# Mutating a nanobody against a PadR family regulator

The target, a PadR family transcriptional regulator from a Candidatus Bathyarchaeota archaeon: MSENTHSELRRRFVRSFLDLIVLRMLLDEPLWGYRIMSRMMEAYGIKVGPPVIYPLLESLESEGLLECNEIYEGKRKRKVYNTTPLGVEKIKQFADVLGEFSGSV

The starting nanobody, numbered sequentially like the target: QVKLEESGGGLVQAGRSLRLSCAASEHTDSFQAMGWFRQAPGKERESVAVISIKGGGTSYADSVKGRFTISRDNAKKTLYLQMNSLKPEDTAVYYCAALPRDPFLPFSWGQGTQVTVSS

Predicted structure:
Amino acid sequence: MSENTHSELRRRFVRSFLDLIVLRMLLDEPLWGYRIMSRMMEAYGIKVGPPVIYPLLESLESEGLLECNEIYEGKRKRKVYNTTPLGVEKIKQFADVLGEFSGSV
Amino acid sequence: QVKLEESGGGLVQAGRSLRLSCAASEHTDSFQAMGWFRQAPGKERESVAVISIKGGGTSYADSVKGRFTISRDNAKKTLYLQMNSLKPEDTAVYYCAALPRDPFLPFSWGQGTQVTVSS
């Protein structure tokens, strides 16, 4: 498998499970949307923009998987997200599903 | 495989407090997070509190916010759940859980400790 093919498969994996990647990221540390986007680039080399990230954050929050708090960074007000216990339940469900398929691949 | 062992459960009157402990067989810094789950009779197991190992941040289910506090003592390899203002609805088996950093590894679980809150 070439390096270009390996990198492309990694990007496809991350994009397919973006919600779970974000839930795990926000379990480590509360972040706002721009920081989430920059961490995606730093960690995975994946450019994910506002039209993808913000609807995802809103959806996860509406499901109770993330909670949102407003903080001030200087005079700027930012919405900071962190993963809830319900979000941890979804991470558990994903791990269970991966366990079902690990022997198949 | 880390072994987790809960203690501190029991029968208490509503309005009283309990403190649960979870002893880990090895240092817990290798995990992403730890948490407490509970399972009431006839219900699904639910997560009630989580603590991030790296950042130390905590989060709680709405049903326990303001009443329960999760904490850990890394030197003692122990996770705690302080449960105040207990209600009959808190009656459940409480399980300690540890989340590995590797997303492909399963969660580690304790055996559970029974908490029964009488009205």
């Amino acid at each position: 498998m070439s390096e270009n093919t390996h990198s492309e498969l990694r990007r496809r994996f991350v994009r397919s499970f973006l919600d779970l990647i974000v839930l795990r990221m926000l379990l480590d540390e509360p972040l706002w949307g721009y920081r989430i986007m920059s961490r995606m680039m730093e960690a995975y080399g994946i450019k994910v923009g506002p039209p993808v990230i913000y609807p995802l954050l809103e959806s996860l929050e509406s499901e109770g998987l993330l909670e949102c708090n407003e903080i001030y960074e200087g005079k700027r007000k930012r919405k900071v997200y962190n993963t809830t216990p319900l979000g941890v339940e979804k991470i558990k469900q994903f791990a269970d599903v991966l366990g079902e398929f690990s022997g198949s691949v | 495989q880390v072994k987790l062992e809960e203690s501190g459960g029991g029968l208490v009157q509503a309005g009283r407090s309990l403190r649960l402990s979870c002893a880990a067989s090895e240092h817990t810094d290798s995990f992403q997070a730890m948490g407490w789950f509970r399972q009431a009779p006839g219900k699904e197991r639910e997560s009630v509190a989580v603590i991030s190992i790296k950042g130390g941040g905590t989060s709680y289910a709405d049903s326990v916010k303001g009443r329960f506090t999760i904490s850990r003592d890394n030197a003692k390899k122990t996770l705690y759940l302080q449960m105040n203002s207990l209600k009959p609805e808190d009656t459940a088996v409480y399980y300690c859980a540890a989340l590995p950093r590797d997303p492909f590894l399963p969660f580690s679980w304790g055996q559970g400790t029974q908490v029964t809150v009488s009205s």

The site on the target is largely helical, with hydrophobic residues such as F13, L27, V88 and I91 alongside charged ones such as R24, D28 and K92. Every structure and effect here comes from prediction, not measurement. Each step mutates the reference, the best binder so far, and is compared with it.

## R101->H

Is R101->H predicted to strengthen or weaken binding? To weaken it. In CDR3, R101 forms a salt bridge with target D28. The shorter, mostly neutral histidine offers only a backbone hydrogen bond to target R24.

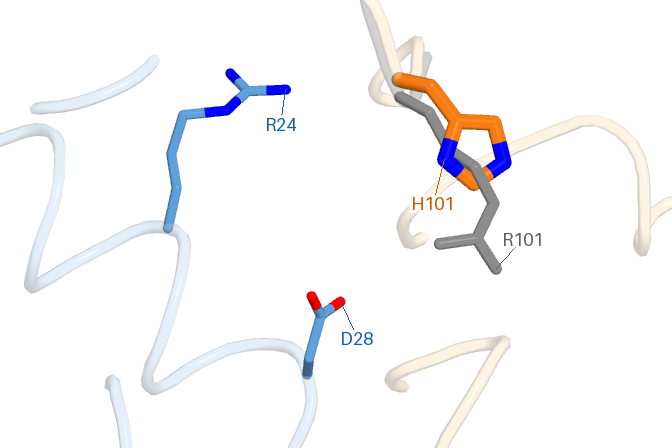
R101->H beside target R24 and D28, with the old side chain gray, the new one orange and target residues blue. Dashes in these pictures mark polar contacts in a single prediction; the text follows the consensus of the predictions, so the two can differ.

## S52->T

Does the S52->T variant bind more or less avidly in the model? Far less avidly. In CDR2, S52 hydrogen-bonds to the backbone of target L27 and D28, whereas threonine just rests against L27. The binder's S59 and K65 also lose target E67, suggesting that the added methyl shifts the fit.

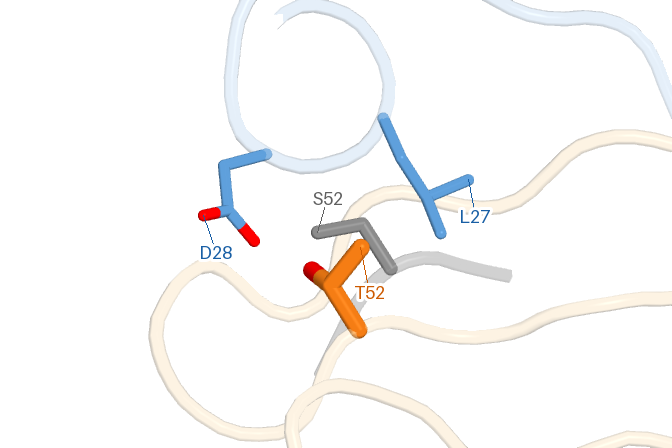
S52->T beside target L27 and D28.

## R101->K

Does R101->K enhance predicted binding? No, it reduces it. Lysine keeps the charge but loses the bridge to target D28 and only grazes R24. Taken with histidine, this suggests that arginine's reach and forked tip matter.

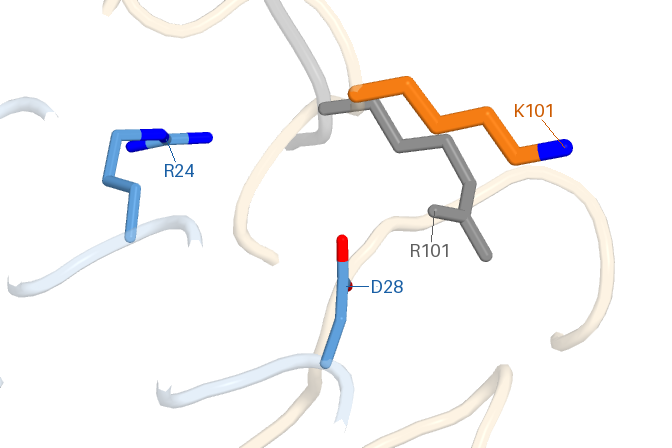
R101->K beside target R24 and D28.

## F107->M

Is F107->M expected to strengthen or weaken binding? To weaken it greatly. The CDR3 ring of F107 lies against target V88, I91 and K92. Flexible methionine may be a poor substitute for that flat surface, though the variant has no reliable pose to inspect.

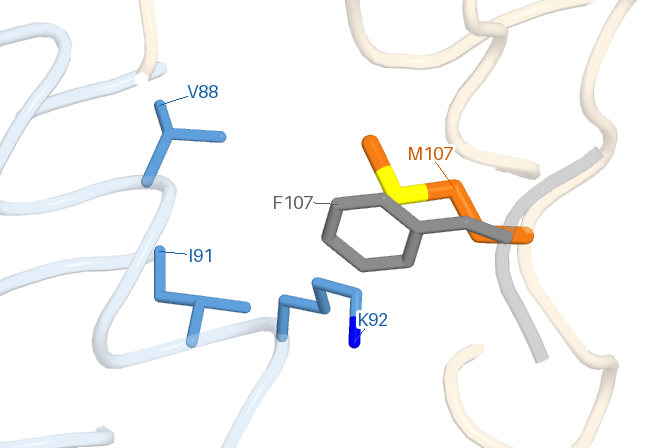
F107->M, overlaid on the reference pose, with target V88, I91 and K92.

## L99->I

Is the L99->I variant predicted to bind more or less avidly? More avidly, and it becomes the reference. In CDR3, leucine touches target V88, while isoleucine reaches L27 too, so its branching seems to suit this hydrophobic patch. The binder's K54 also gains a salt bridge with target E29.

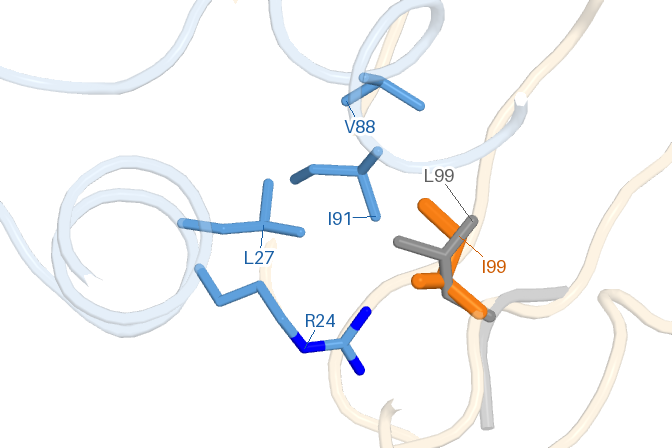
L99->I among target R24, L27, V88 and I91.

## G55->D + P103->V

Does G55->D + P103->V enhance modelled binding? No, it reduces it sharply. In the reference, G55 of CDR2 brushes target D28, and P103 of CDR3 leans on target R24. Aspartate may be repelled by target D28 and E29, but the pose is uncertain and neither mutation is isolated.

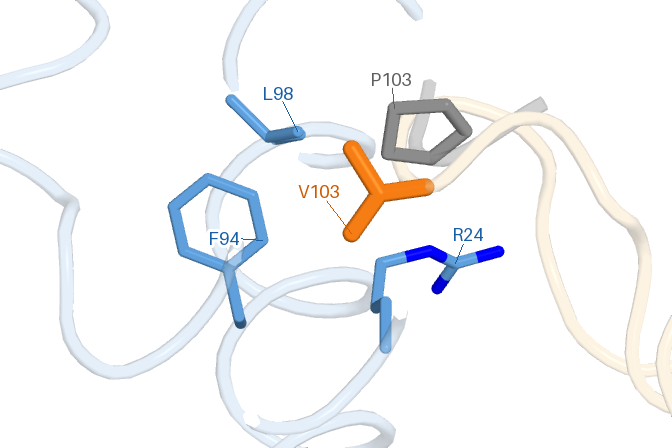
P103->V, overlaid on the reference pose, with target R24, F94 and L98.

## G55->T

Is G55->T predicted to strengthen or weaken binding? To strengthen it, and the mutation is kept. Where glycine barely meets target D28, threonine adds an uncharged side chain against target E29. That apparently outweighs losing the hydrogen bond from binder S52 to target L27.

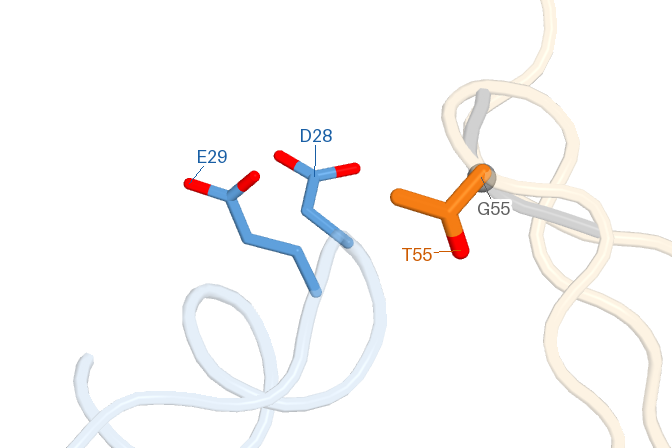
G55->T beside target D28 and E29.

## L105->N

Does the L105->N variant bind more or less avidly in the model? About equally, so the reference stands. This CDR3 leucine only skims target A95, and asparagine makes no lasting contact, so the position seems peripheral. Elsewhere on the binder, K54 gains a salt bridge to target D28 while Q32 loses its hydrogen bond to it.

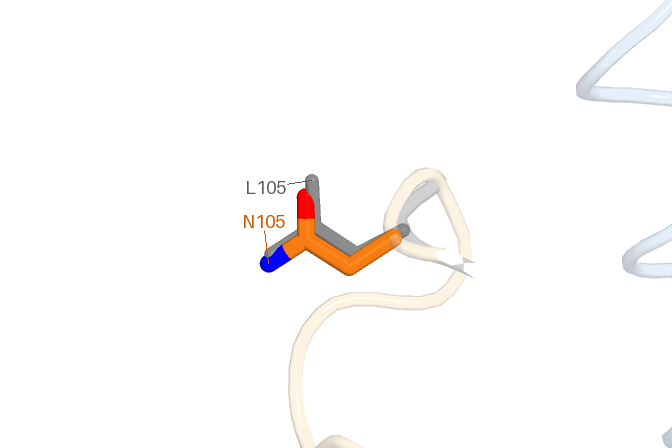
L105->N, with no target residue near enough to draw.

## I99->V + P103->E

Does I99->V + P103->E enhance predicted binding? No, it falls steeply, and the model finds no convincing pose. Valine may be too short to span target L27 and V88. Glutamate replaces the proline against target R24, bringing charge near hydrophobic F94. Either mutation could be responsible.

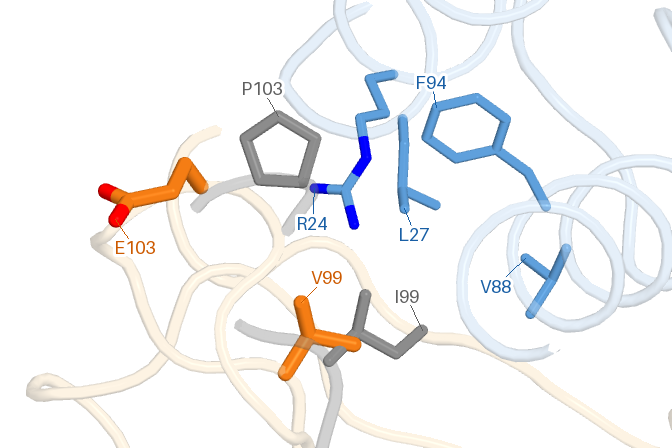
I99->V + P103->E, overlaid on the reference pose, with target R24, L27, V88 and F94.

## F107->D

Is F107->D expected to strengthen or weaken binding? To weaken it greatly, leaving no trustworthy pose. Aspartate is small and charged, and nearby target K92 probably cannot compensate for losing the ring against V88 and I91.

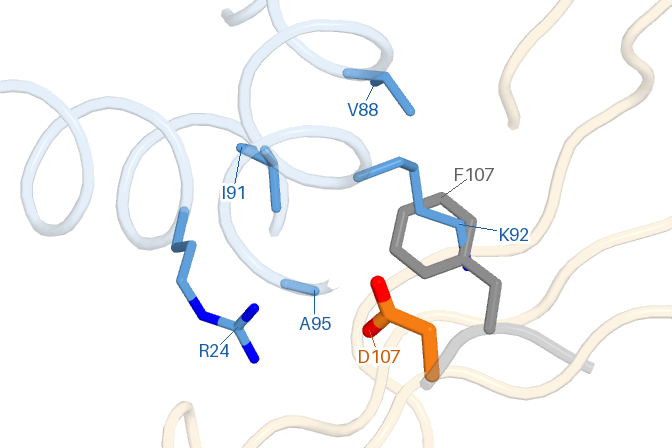
F107->D among target R24, V88, I91, K92 and A95.

## D102->R

Is the D102->R variant predicted to bind more or less avidly? Far less avidly. Old and new CDR3 residues both scarcely touch target R24, so the contacts do not explain the drop. Repulsion between the arginines or an altered loop shape is possible.

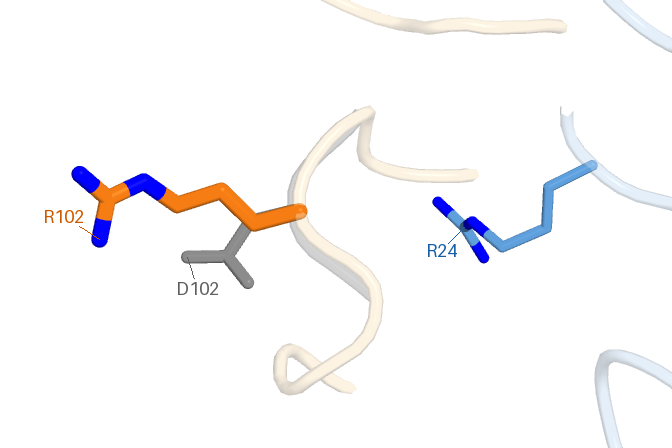
D102->R beside target R24.

## I99->K

Does I99->K enhance modelled binding? No, it reduces it drastically, and the pose becomes unreliable. Lysine would put a charge where isoleucine nestles against target L27 and V88, which is probably costly in such a hydrophobic spot.

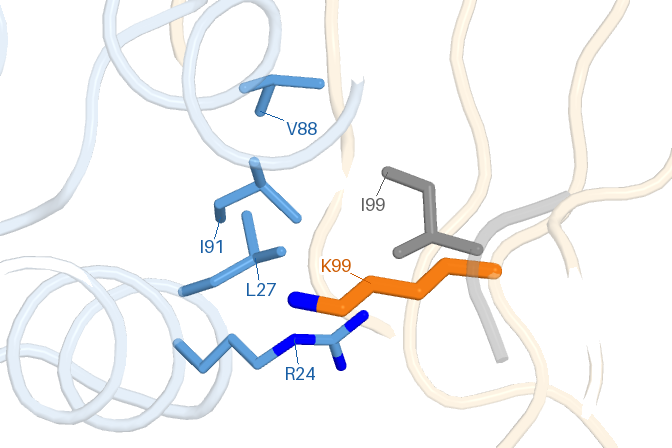
I99->K, overlaid on the reference pose, with target R24, L27, V88 and I91.

## Q32->L + P103->I

Is Q32->L + P103->I predicted to strengthen or weaken binding? To strengthen it, and both are carried forward. In CDR1, leucine gives up glutamine's hydrogen bonds to target R24 and D28 but still lies against both and L27. Isoleucine extends proline's R24 contact to target F13, L20 and F94.

The binder's K54 also bridges to target D28, and S52 regains its bond to target L27. Wider hydrophobic contact is a plausible cause, but this step cannot divide the credit.

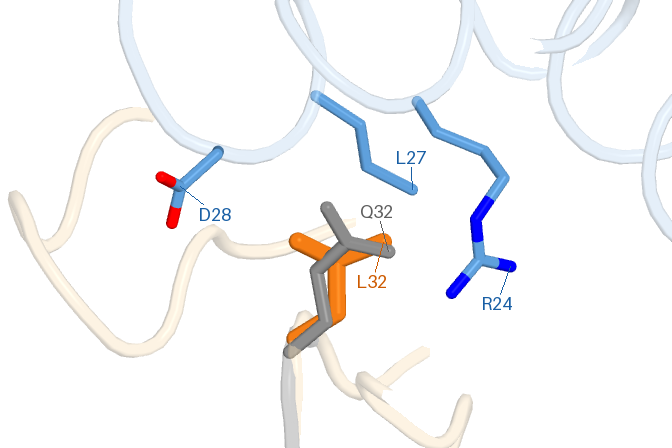
Q32->L beside target R24, L27 and D28.

## F107->W

Does the F107->W variant bind more or less avidly in the model? About equally, so phenylalanine stays. Both rings cover target V88, I91, K92 and A95, although with tryptophan the binder loses its I99 packing and the K54 bridge to target D28. Given methionine and aspartate, an aromatic ring seems to be what counts.

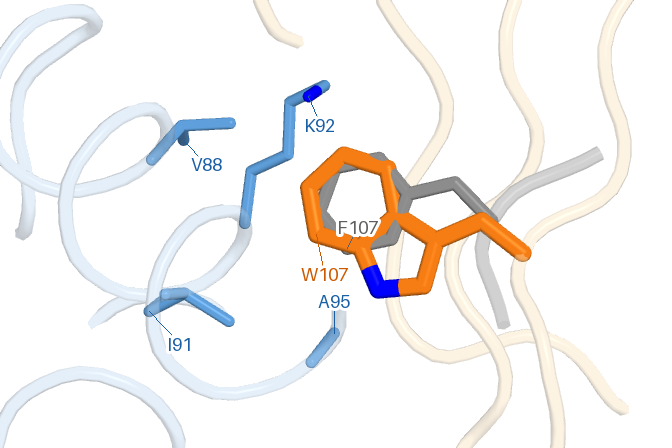
F107->W among target V88, I91, K92 and A95.

## F104->M

Does F104->M enhance predicted binding? No, it is essentially unaltered, and the reference stands. In CDR3, F104 contacts target F13 and L98, while methionine only grazes L98. The contacts leave this tolerance unexplained, unless the neighboring I103 covers target F13 well enough.

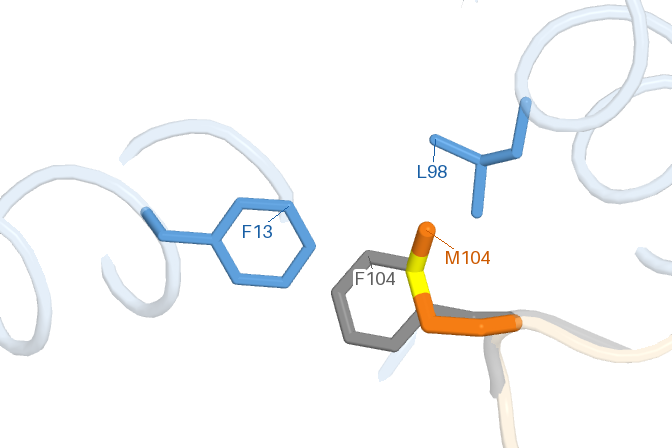
F104->M beside target F13 and L98.

## L32->Q + I99->L

Is L32->Q + I99->L expected to strengthen or weaken binding? To weaken it, so neither reversion is kept. Glutamine recovers its hydrogen bonds to target R24 and D28, but L99 misses target L27, and binder K54 loses its bridge to target D28. This fits the earlier advantage of I99 and leaves the separate worth of L32 unknown.

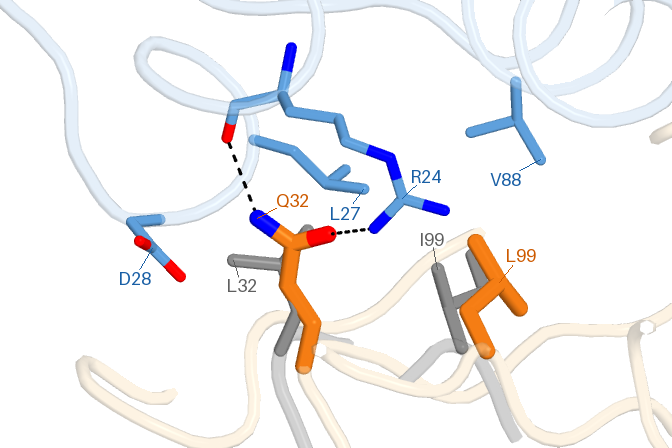
L32->Q + I99->L among target R24, L27, D28 and V88.

## What does this target want from a binder?

The best design carries Q32->L + G55->T + L99->I + P103->I. It has a confidently modelled interface and is predicted to bind far better than the start.

Its sequence: QVKLEESGGGLVQAGRSLRLSCAASEHTDSFLAMGWFRQAPGKERESVAVISIKTGGTSYADSVKGRFTISRDNAKKTLYLQMNSLKPEDTAVYYCAAIPRDIFLPFSWGQGTQVTVSS

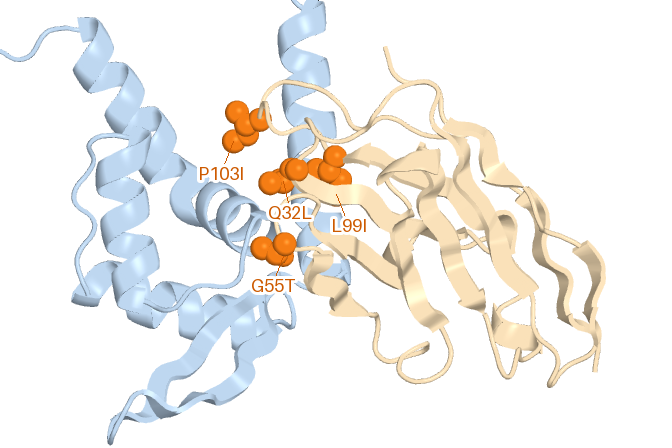
The final complex, target pale blue and binder pale orange, with mutated side chains as orange spheres.

The predictions favor a hydrophobic CDR3 surface: an aromatic ring at binder position 107 against target V88, I91 and K92, and isoleucine at 99 across target L27 and V88. Isoleucine at 103, reaching target F13, L20 and F94, is favored together with leucine at 32. Binder positions 104 and 105 appear more forgiving.

Around the target's acidic D28 and E29, the predictions favor arginine at 101, a small serine at 52 for backbone hydrogen bonds, and threonine at 55. They argue against charge at 99 or 107, arginine in place of D102, and even the conservative-looking S52->T, R101->K and F107->M. Acidic residues at 55 and 103 are suspect, though each appears only alongside another mutation.